# Designing a minibinder against a DUF4304 protein

The target is a DUF4304 domain-containing protein from a Planctomycetota bacterium, possibly one domain of it.

Target sequence: MARDQRLDATFDGLLRVAGFLGRPPTWHRSVPVGLHVVNLRKSQFGNQYYVNFGIYVAELGDLAAPKAHQCHFNSRADVHDPADERLWKHVLDLDRPMEPEARAQSLDALLQRSLIQPLDRLRSLDDLRRAHVEGWLPGGLMTKSLRNYLDAGQVP

Starting binder, 82 residues: MIIAEFNGKDFVLKLPKSDSFKPSKKQLKLLKKLIKDLDDSPEEFTEKYKEVKKAFPKYSNNSAFDFVIDFLLQLYEDKEAQ

Here is the predicted structure of the unmutated complex.
């Protein structure tokens, strides 16, 4: 099943500017809590793509290069930020005609506001605890180990 | 909140507030069944996955269920790679 090389290259360029390393389909960024992970996942059923992301807490695990679904918190950009859900799906549907430069520009804007900026607010364990206590942690899947850790009220 | 469990590890599903993320009782039951049975053989898991996909129409009522179902597929893909 062939990935779109132009889309992969666009994400690689945009994520590198934000401090991510790696190569399609998965990138990592080292942060105080552990790792931020981004994964550009192709649908099993067509040319639709999705942006998965995760936060891997180094105190809770020892994987060197976790996949997004292996993280202690993981989500998808279109699930985590419903305000942009339709735009994410539209821009990442490669069966939908769109000029390559327009798609890249839209992806840049979406990545910044719906992925990078939220992740930049969640770089340390203290950030995660504050987001959890204050109720603004993004929607997604969280392991019980992370929830228990955050509920314990530990302050770094 | 839906608590997802698989293969000895528990997950807490925290759904965003929106109509696109409010699953029906039937959909929740099917999802919990699939999660419970992640230890099945590849053939049995694939058939249960297909059954769940049929119960969640192609353009599901809830994007969070699409995400969770694909998450389960990724866990299965990890098992196949071993």
């Amino acid at each position: 099943m062939a990935r779109d090389q132009r889309l992969d290259a666009t994400f690689d360029g945009l994520l590198r500017v934000a401090g991510f390393l790696g190569r399609p389909p998965t990138w990592h960024r080292s942060v105080p809590v552990g790792l931020h992970v981004v994964n550009l996942r192709k649908s099993q059923f067509g040319n639709q793509y999705y942006v998965n992301f995760g936060i891997y807490v180094a105190e809770l695990g020892d994987l060197a290069a976790p996949k997004a679904h292996q993280c202690h918190f993981n989500s998808r950009a279109d699930v985590h930020d419903p305000a942009d859900e339709r735009l994410w799906k539209h821009v990442l549907d490669l069966d939908r005609p769109m000029e390559p430069e327009a798609r890249a520009q839209s992806l840049d804007a979406l990545l910044q506001r719906s992925l990078i900026q939220p992740l930049d607010r969640l770089r340390s364990l203290d950030d995660l605890r504050r987001a959890h206590v204050e109720g603004w942690l993004p929607g997604g899947l969280m392991t019980k180990s992370l929830r228990n850790y955050l509920d314990a009220g530990q302050v770094p | 909140m839906i608590i997802a469990e698989f293969n000895g590890k528990d997950f807490v599903l925290k759904l965003p507030k929106s109509d696109s993320f409010k699953p029906s009782k039937k959909q929740l039951k099917l999802l919990k069944k699939l999660i419970k049975d992640l230890d099945d053989s590849p053939e049995e898991f694939t058939e249960k996955y297909k059954e769940v996909k049929k119960a969640f129409p192609k353009y599901s009522n809830n994007s969070a269920f699409d995400f969770v179902i694909d998450f389960l597929l990724q866990l299965y893909e990890d098992k196949e790679a071993q």

Every structure and binding effect here is computed, not measured.

The binder's second strand pairs with the target's backbone at Gly140, Met142 and Lys144. Its third helix lays Phe67 and Phe71 against target Leu141, then presents polar side chains to target Arg41 and His69. Its second helix touches target Phe45.

Each design is compared with the parent sequence, the best so far, and its changes carry forward only if it becomes the new parent.

## 1. Positions 10 and 49

What happens when binder aspartate 10 goes to isoleucine and tyrosine 49 to tryptophan? Asp10 forms a salt bridge with target Lys144, and Tyr49 rests on target Phe45.

The modelled interface holds level, and the parent stays. Ile10 keeps the backbone hydrogen bond and packing with target Lys144, while Trp49 makes no lasting contact. Neither lost interaction seems essential, though opposing effects could cancel.

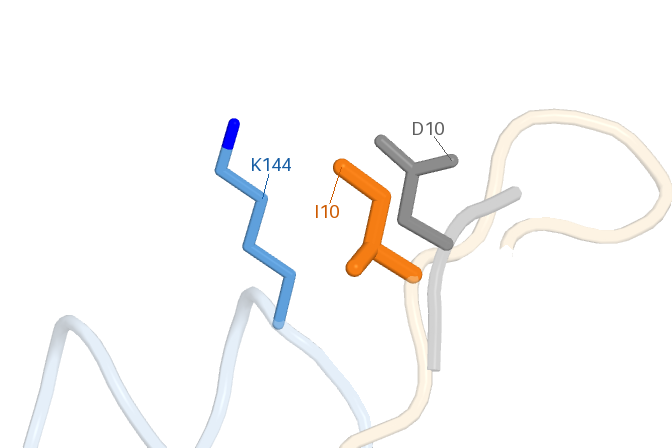
Aspartate 10 to isoleucine beside target Lys144, with the old side chain gray, the new orange and target residues blue. Here and below, any dashes link polar atoms that lie close in one sampled model; the text counts only contacts that most of the models share.

## 2. Positions 68 and 77

How does the third helix respond to valine 68 to proline and glutamate 77 to serine? Val68 has no regular target contact, while Glu77 pairs with target Arg41.

The modelled interface deteriorates sharply, leaving no reliable placement for the binder. Proline may disrupt the helix, and serine cannot form the salt bridge, but their effects cannot be separated.

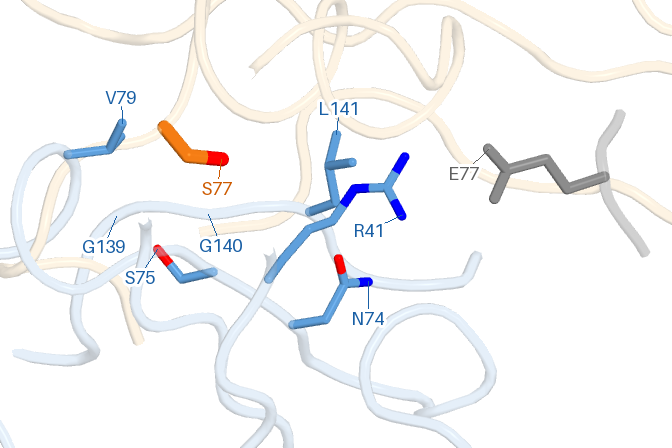
Glutamate 77 to serine, overlaid on the earlier pose, with target Arg41, Asn74 and Leu141.

## 3. Position 12

What does binder valine 12 to phenylalanine do? Valine pairs through its backbone with target Met142.

Predicted binding is essentially unchanged, so valine stays. The ring reaches target Arg147 and the backbone bond survives, suggesting that the pairing matters more than the side chain.

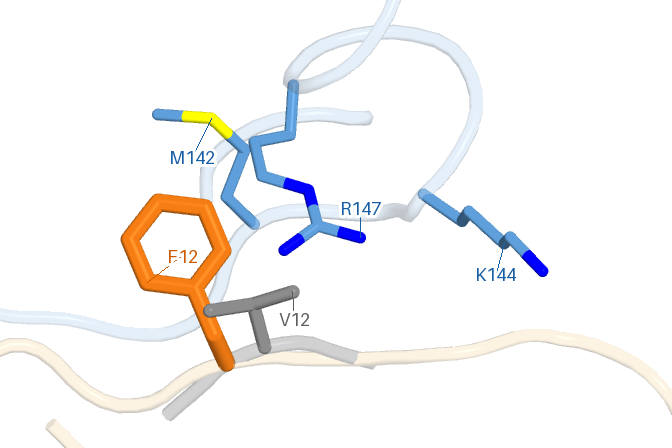
Valine 12 to phenylalanine near target Met142, Lys144 and Arg147.

## 4. Positions 14 and 69

What about binder lysine 14 to tyrosine with isoleucine 69 to leucine? Lys14 makes only a backbone bond to target Gly140, and Ile69 has no consistent contact.

The pair is predicted to improve binding and enters the parent sequence. Tyr14 retains the bond and lies against target His132 and Met142, while Leu69 remains off the interface. The ring's broad surface is a plausible cause, though this design cannot isolate it.

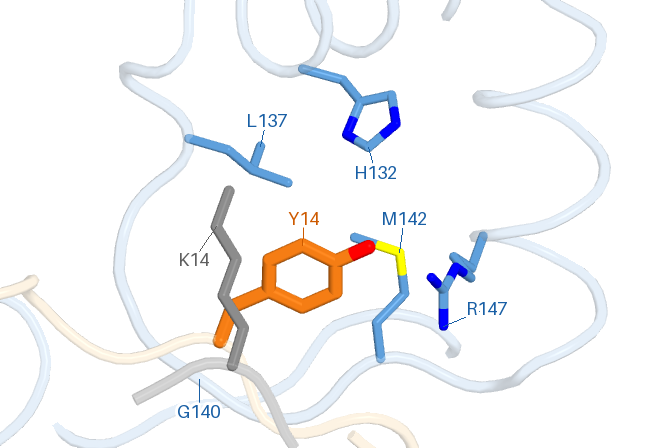
Lysine 14 to tyrosine among target His132, Gly140 and Met142.

## 5. Position 10

What follows from binder aspartate 10 to lysine, reversing the charge that pairs with target Lys144?

The modelled interface improves, and Lys10 joins the parent. It keeps only the backbone bond to target Lys144. Nearby, binder Lys9 meets target Thr143, and binder Tyr14 and Pro16 reach target Pro138. The strand may settle differently, but local charges do not explain the gain.

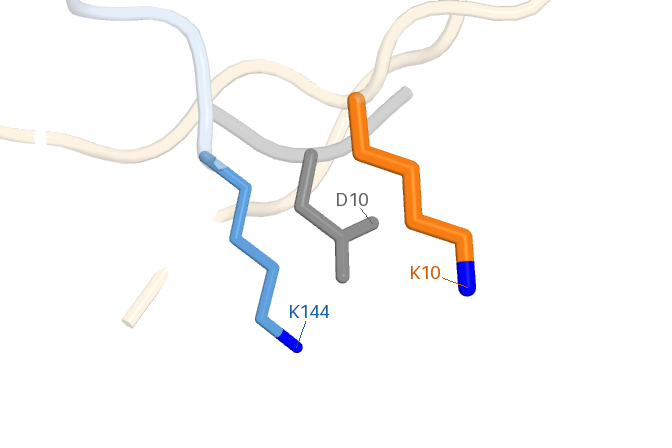
Aspartate 10 to lysine beside target Lys144.

## 6. Position 21

How does phenylalanine 21 to glutamate fare in the binder's loop? In the parent, the ring covers target Val79, Gly139 and Gly140.

This is predicted to impair binding. Glu21 touches target Pro82 and sits close to target Glu85. Lost nonpolar cover and repulsion between the acids probably both contribute.

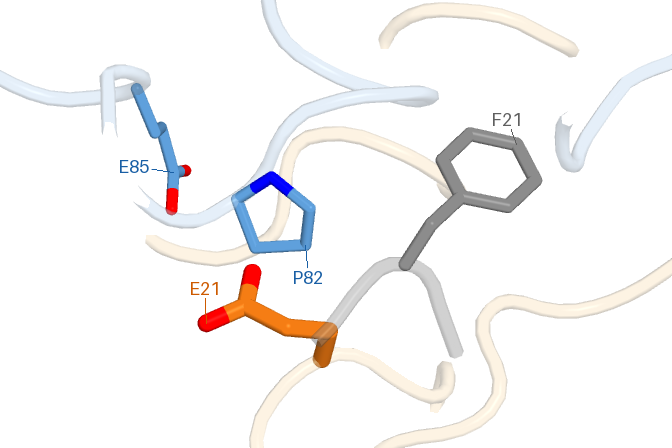
Phenylalanine 21 to glutamate near target Pro82 and Glu85, with the old binder overlaid on the new pose.

## 7. Position 14

What if binder tyrosine 14 goes to leucine? The ring now contacts target His132, Leu137, Pro138, Met142 and Arg147, and hydrogen-bonds to that histidine.

The modelled interface deteriorates. Leu14 only grazes target Met142, and the backbone bond to target Gly140 disappears. Hydrophobicity alone seems insufficient without tyrosine's reach and flat shape.

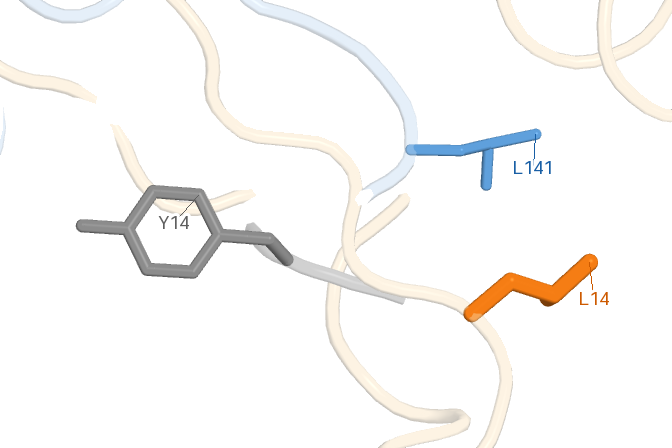
Tyrosine 14 to leucine near target Leu141, with the old binder overlaid on the new pose.

## 8. Position 13

What comes of binder leucine 13 to phenylalanine, where leucine sits against target Leu141?

Predicted binding falls steeply. Phe13 still meets target Leu141, but neighbouring Tyr14 leaves target His132. The bulkier ring may shift the strand, although the contacts hardly explain so large a loss.

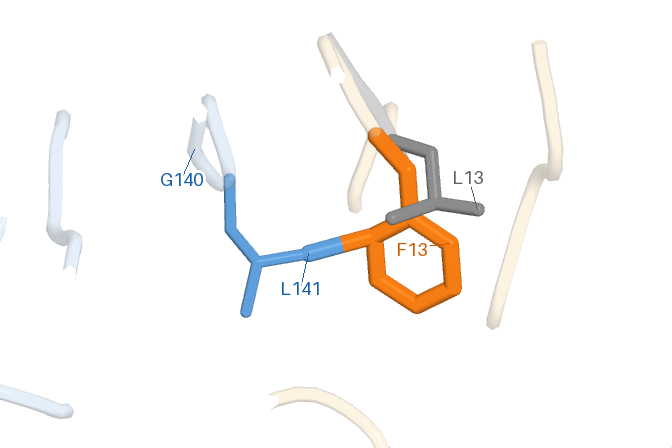
Leucine 13 to phenylalanine beside target Gly140 and Leu141.

## 9. Position 19

How does the binder's loop take aspartate 19 to histidine? Aspartate hydrogen-bonds to target His80 and the backbone of target Gly139.

The change is predicted to impair binding. His19 instead bonds to the backbone of target Val79 and touches target Pro82, while binder Tyr14 and Pro16 leave target Pro138. The small carboxylate probably holds the loop in a more favorable position.

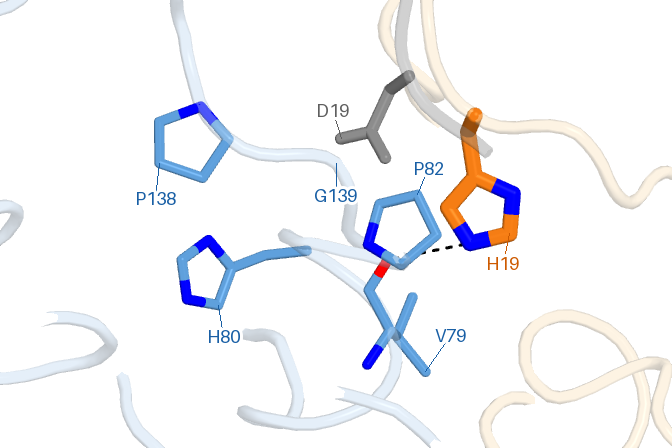
Aspartate 19 to histidine among target Val79, His80, Pro82 and Gly139.

## 10. Position 71

What is the effect of one added hydroxyl, from binder phenylalanine 71 to tyrosine? The ring lies against target His69 and Leu141.

The modelled interface deteriorates severely. Tyr71 keeps both neighbours but gains no hydrogen bond to the target. A snug site may have neither room nor a partner for the hydroxyl.

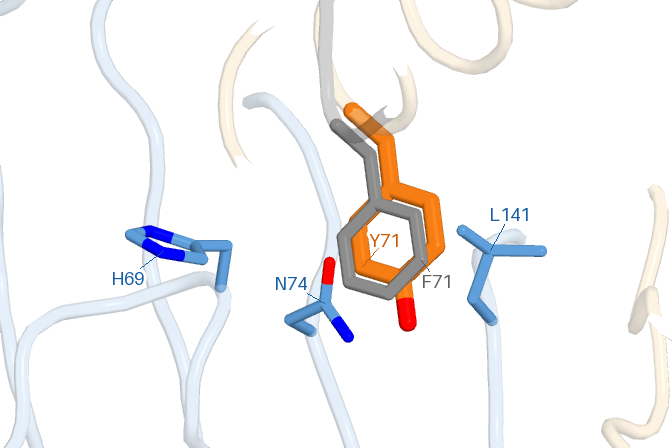
Phenylalanine 71 to tyrosine beside target His69, Asn74 and Leu141.

## 11. Position 14

Suppose binder tyrosine 14 goes to lysine, its starting identity: what happens on the patch around target His132, Met142 and Arg147?

Binding is predicted to weaken. Lys14 makes only the backbone bond to target Gly140. Because binder Leu69 is still present, this supports tyrosine's side-chain contacts as a source of the gain in design 4.

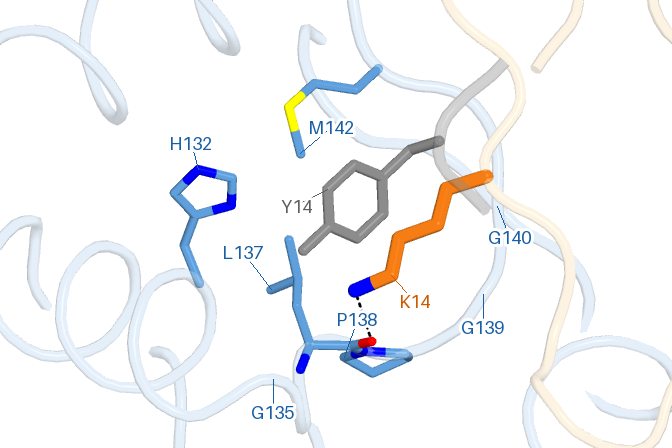
Tyrosine 14 to lysine near target His132, Pro138, Gly140 and Met142.

## 12. Positions 71 and 78

Where do binder phenylalanine 71 to leucine and aspartate 78 to asparagine lead? Both old residues touch target His69, with Phe71 also meeting target Leu141 and Asp78 pairing with target Lys67.

The pair is predicted to impair binding greatly, and no dependable docked arrangement emerges. Leucine may underfill the ring's site, and asparagine removes a charge; either or both could be responsible.

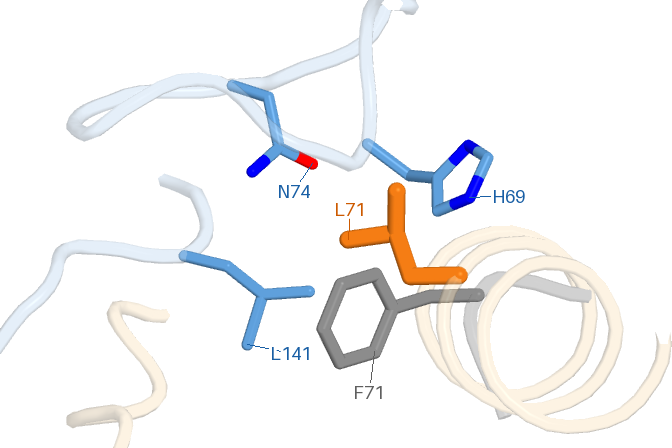
Phenylalanine 71 to leucine, overlaid on the earlier pose, with target His69, Asn74 and Leu141.

## 13. Position 20

What does binder serine 20 to glutamate bring? Serine hydrogen-bonds to the backbone of target Val79.

The modelled interface deteriorates markedly. Glu20 finds no stable partner, and binder Tyr14 loses target His132. A long, charged side chain may unsettle the loop, since one missing bond seems too little to explain the drop.

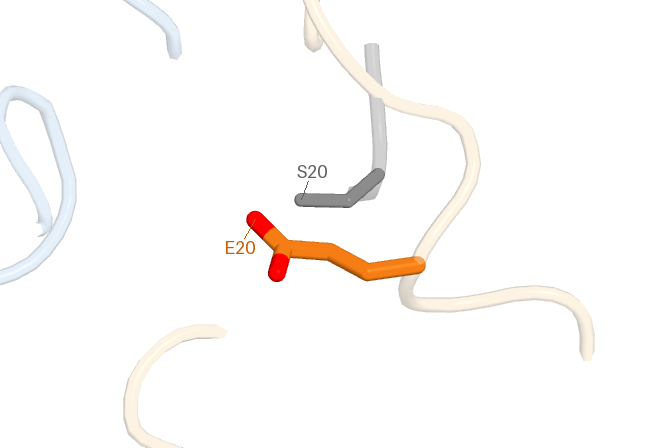
Serine 20 to glutamate, with the old binder overlaid on the new pose and no target residue near enough to draw.

## 14. Positions 53 and 63

How do binder lysine 53 to leucine and serine 63 to arginine compare with the parent? Lys53 touches target Phe45; Ser63 touches target Val79 and hydrogen-bonds to target Glu85 and Lys89.

Predicted binding hardly moves, and neither change is kept. Leu53 still meets target Phe45, while Arg63 forms a salt bridge with target Glu85. That bridge may merely compensate for serine's lost bonds.

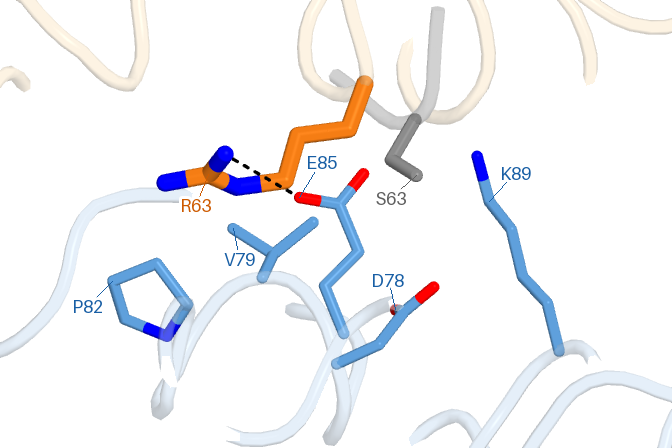
Serine 63 to arginine near target Val79, Glu85 and Lys89.

## 15. Position 4

And binder alanine 4 to leucine, in the first strand, where alanine makes no sustained target contact?

The modelled interface improves greatly, making this the new parent. Leu4 only brushes target Leu141. Binder Tyr14 gives up target His132 and hydrogen-bonds to target Arg147, while binder Pro16 and Phe67 gain target Pro82 and Val79, respectively. Leucine may fill space behind the binding face and steady it, since its direct contact explains little.

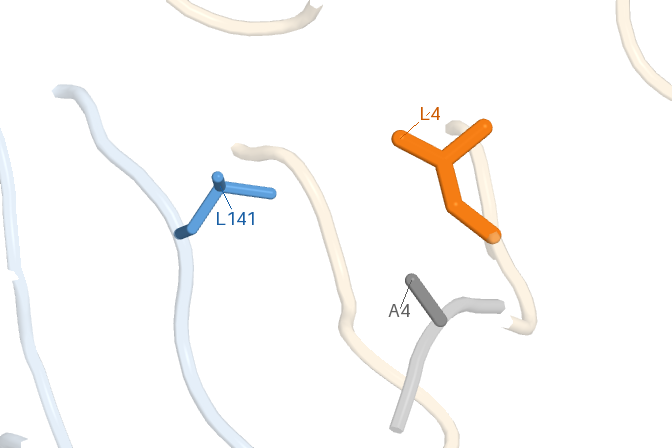
Alanine 4 to leucine near target Leu141, with the old binder overlaid on the new pose.

## 16. Positions 71 and 74

What results from binder phenylalanine 71 to methionine with glutamine 74 to glutamate? Phe71 contacts target His69, Asn74 and Leu141; Gln74 touches target Arg41 and hydrogen-bonds to target His69.

Together they are predicted to impair binding substantially. Met71 keeps the same neighbours, and Glu74 trades the hydrogen bond for a salt bridge with target Arg41. Losing the rigid ring, the amide or both may outweigh that bridge.

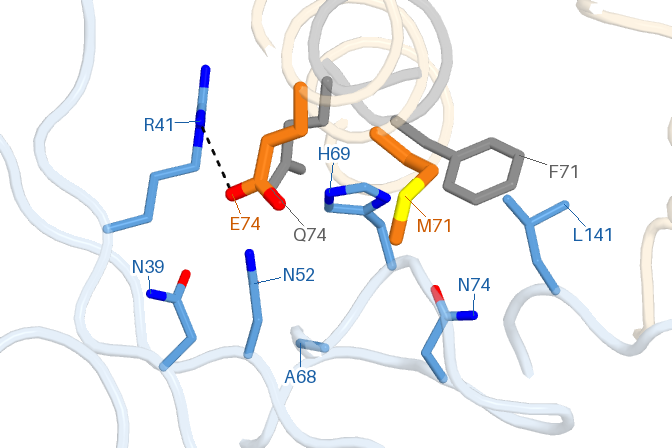
Glutamine 74 to glutamate and phenylalanine 71 to methionine near target Arg41, His69, Asn74 and Leu141.

## 17. Positions 14 and 71

What of binder tyrosine 14 to glutamate and phenylalanine 71 to histidine? Tyr14 lies on target Met142 and Arg147, and Phe71 on target His69, Asn74 and Leu141.

Here the modelled interface deteriorates a great deal. Glu14 forms a salt bridge with target Arg147, and His71 hydrogen-bonds to target Asn74. These polar links apparently cannot replace the larger rings' packing, though each change's share is unknown.

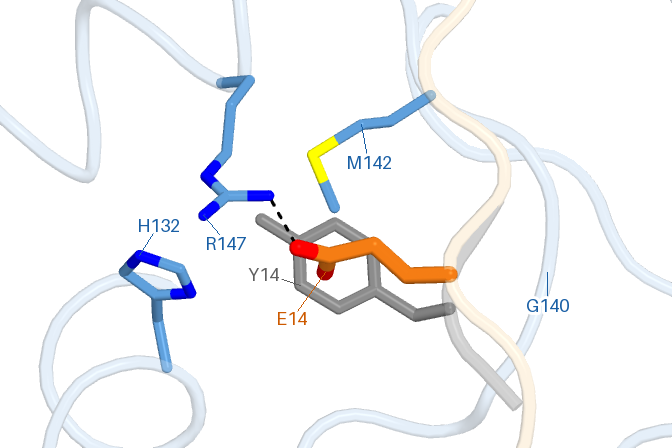
Tyrosine 14 to glutamate near target Gly140, Met142 and Arg147.

## 18. Position 15

How much does binder leucine 15 to glutamate matter, when leucine just skims target Val79 and Gly139?

It is predicted to impair binding. Glu15 has no persistent contact, and adjacent Pro16 leaves target Pro82. Leucine may support the loop through nonpolar packing that a charged group cannot supply.

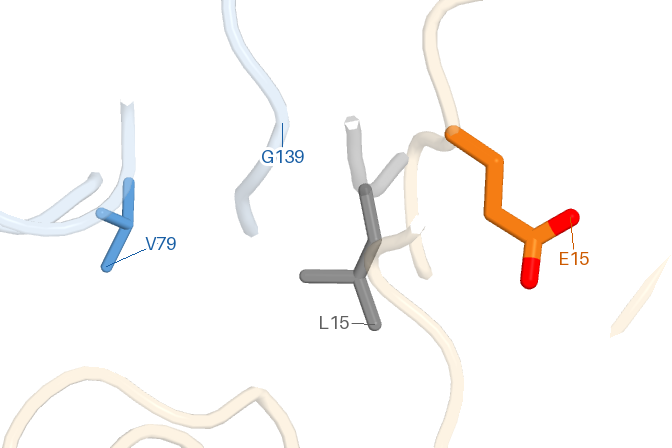
Leucine 15 to glutamate near target Val79 and Gly139.

## 19. Position 16

What happens with binder proline 16 to threonine, where proline rests on target Pro82?

The modelled interface deteriorates. Thr16 makes only glancing contact with target Pro138 and Gly139, and binder Tyr14 loses target Arg147. Proline's rigidity probably helps position the end of the strand.

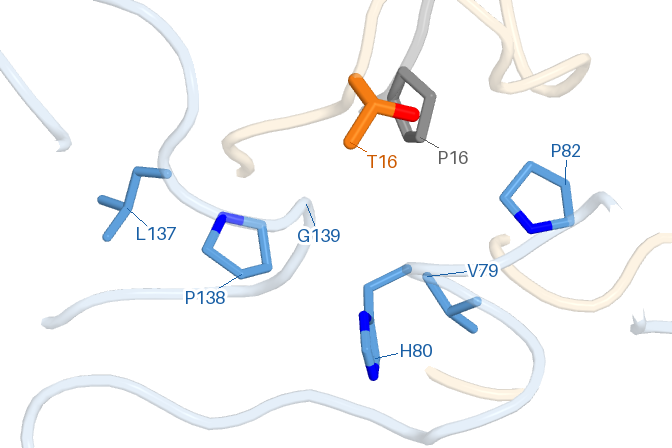
Proline 16 to threonine near target Pro82, Pro138 and Gly139.

## What the predictions favor

Design 15 is the best overall, with a confidently modelled interface and far better predicted binding than the start. It carries alanine 4 to leucine, aspartate 10 to lysine, lysine 14 to tyrosine and isoleucine 69 to leucine.

Final sequence: MIILEFNGKKFVLYLPKSDSFKPSKKQLKLLKKLIKDLDDSPEEFTEKYKEVKKAFPKYSNNSAFDFVLDFLLQLYEDKEAQ

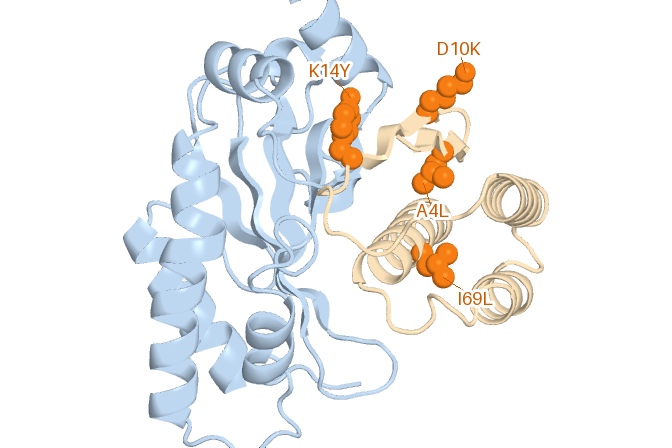
The final complex, with the target pale blue, the binder pale orange and side chains that differ from the start as orange spheres.

The predictions favor a binder strand paired through positions 10, 12 and 14 with target Lys144, Met142 and Gly140. Position 10 prefers lysine to aspartate, position 12 accepts valine or phenylalanine, and position 14 does best with tyrosine across target Met142 and Arg147. Around target Leu141, they favor nonpolar side chains of fitting size: binder Leu13, Phe67 and Phe71, backed by Leu4.

The binder's loop fares best with nonpolar Leu15 and Phe21, rigid Pro16, and small, polar Asp19 and Ser20. Along its third helix, Asp70 and Glu77 pair with target Arg41, and Gln74 and Asp78 bond to target His69, although none is tested alone.

The predictions argue against enlarging binder Leu13, adding a hydroxyl to Phe71, putting glutamate at loop positions 15, 20 or 21, and giving up aromatic packing for a new salt bridge or hydrogen bond.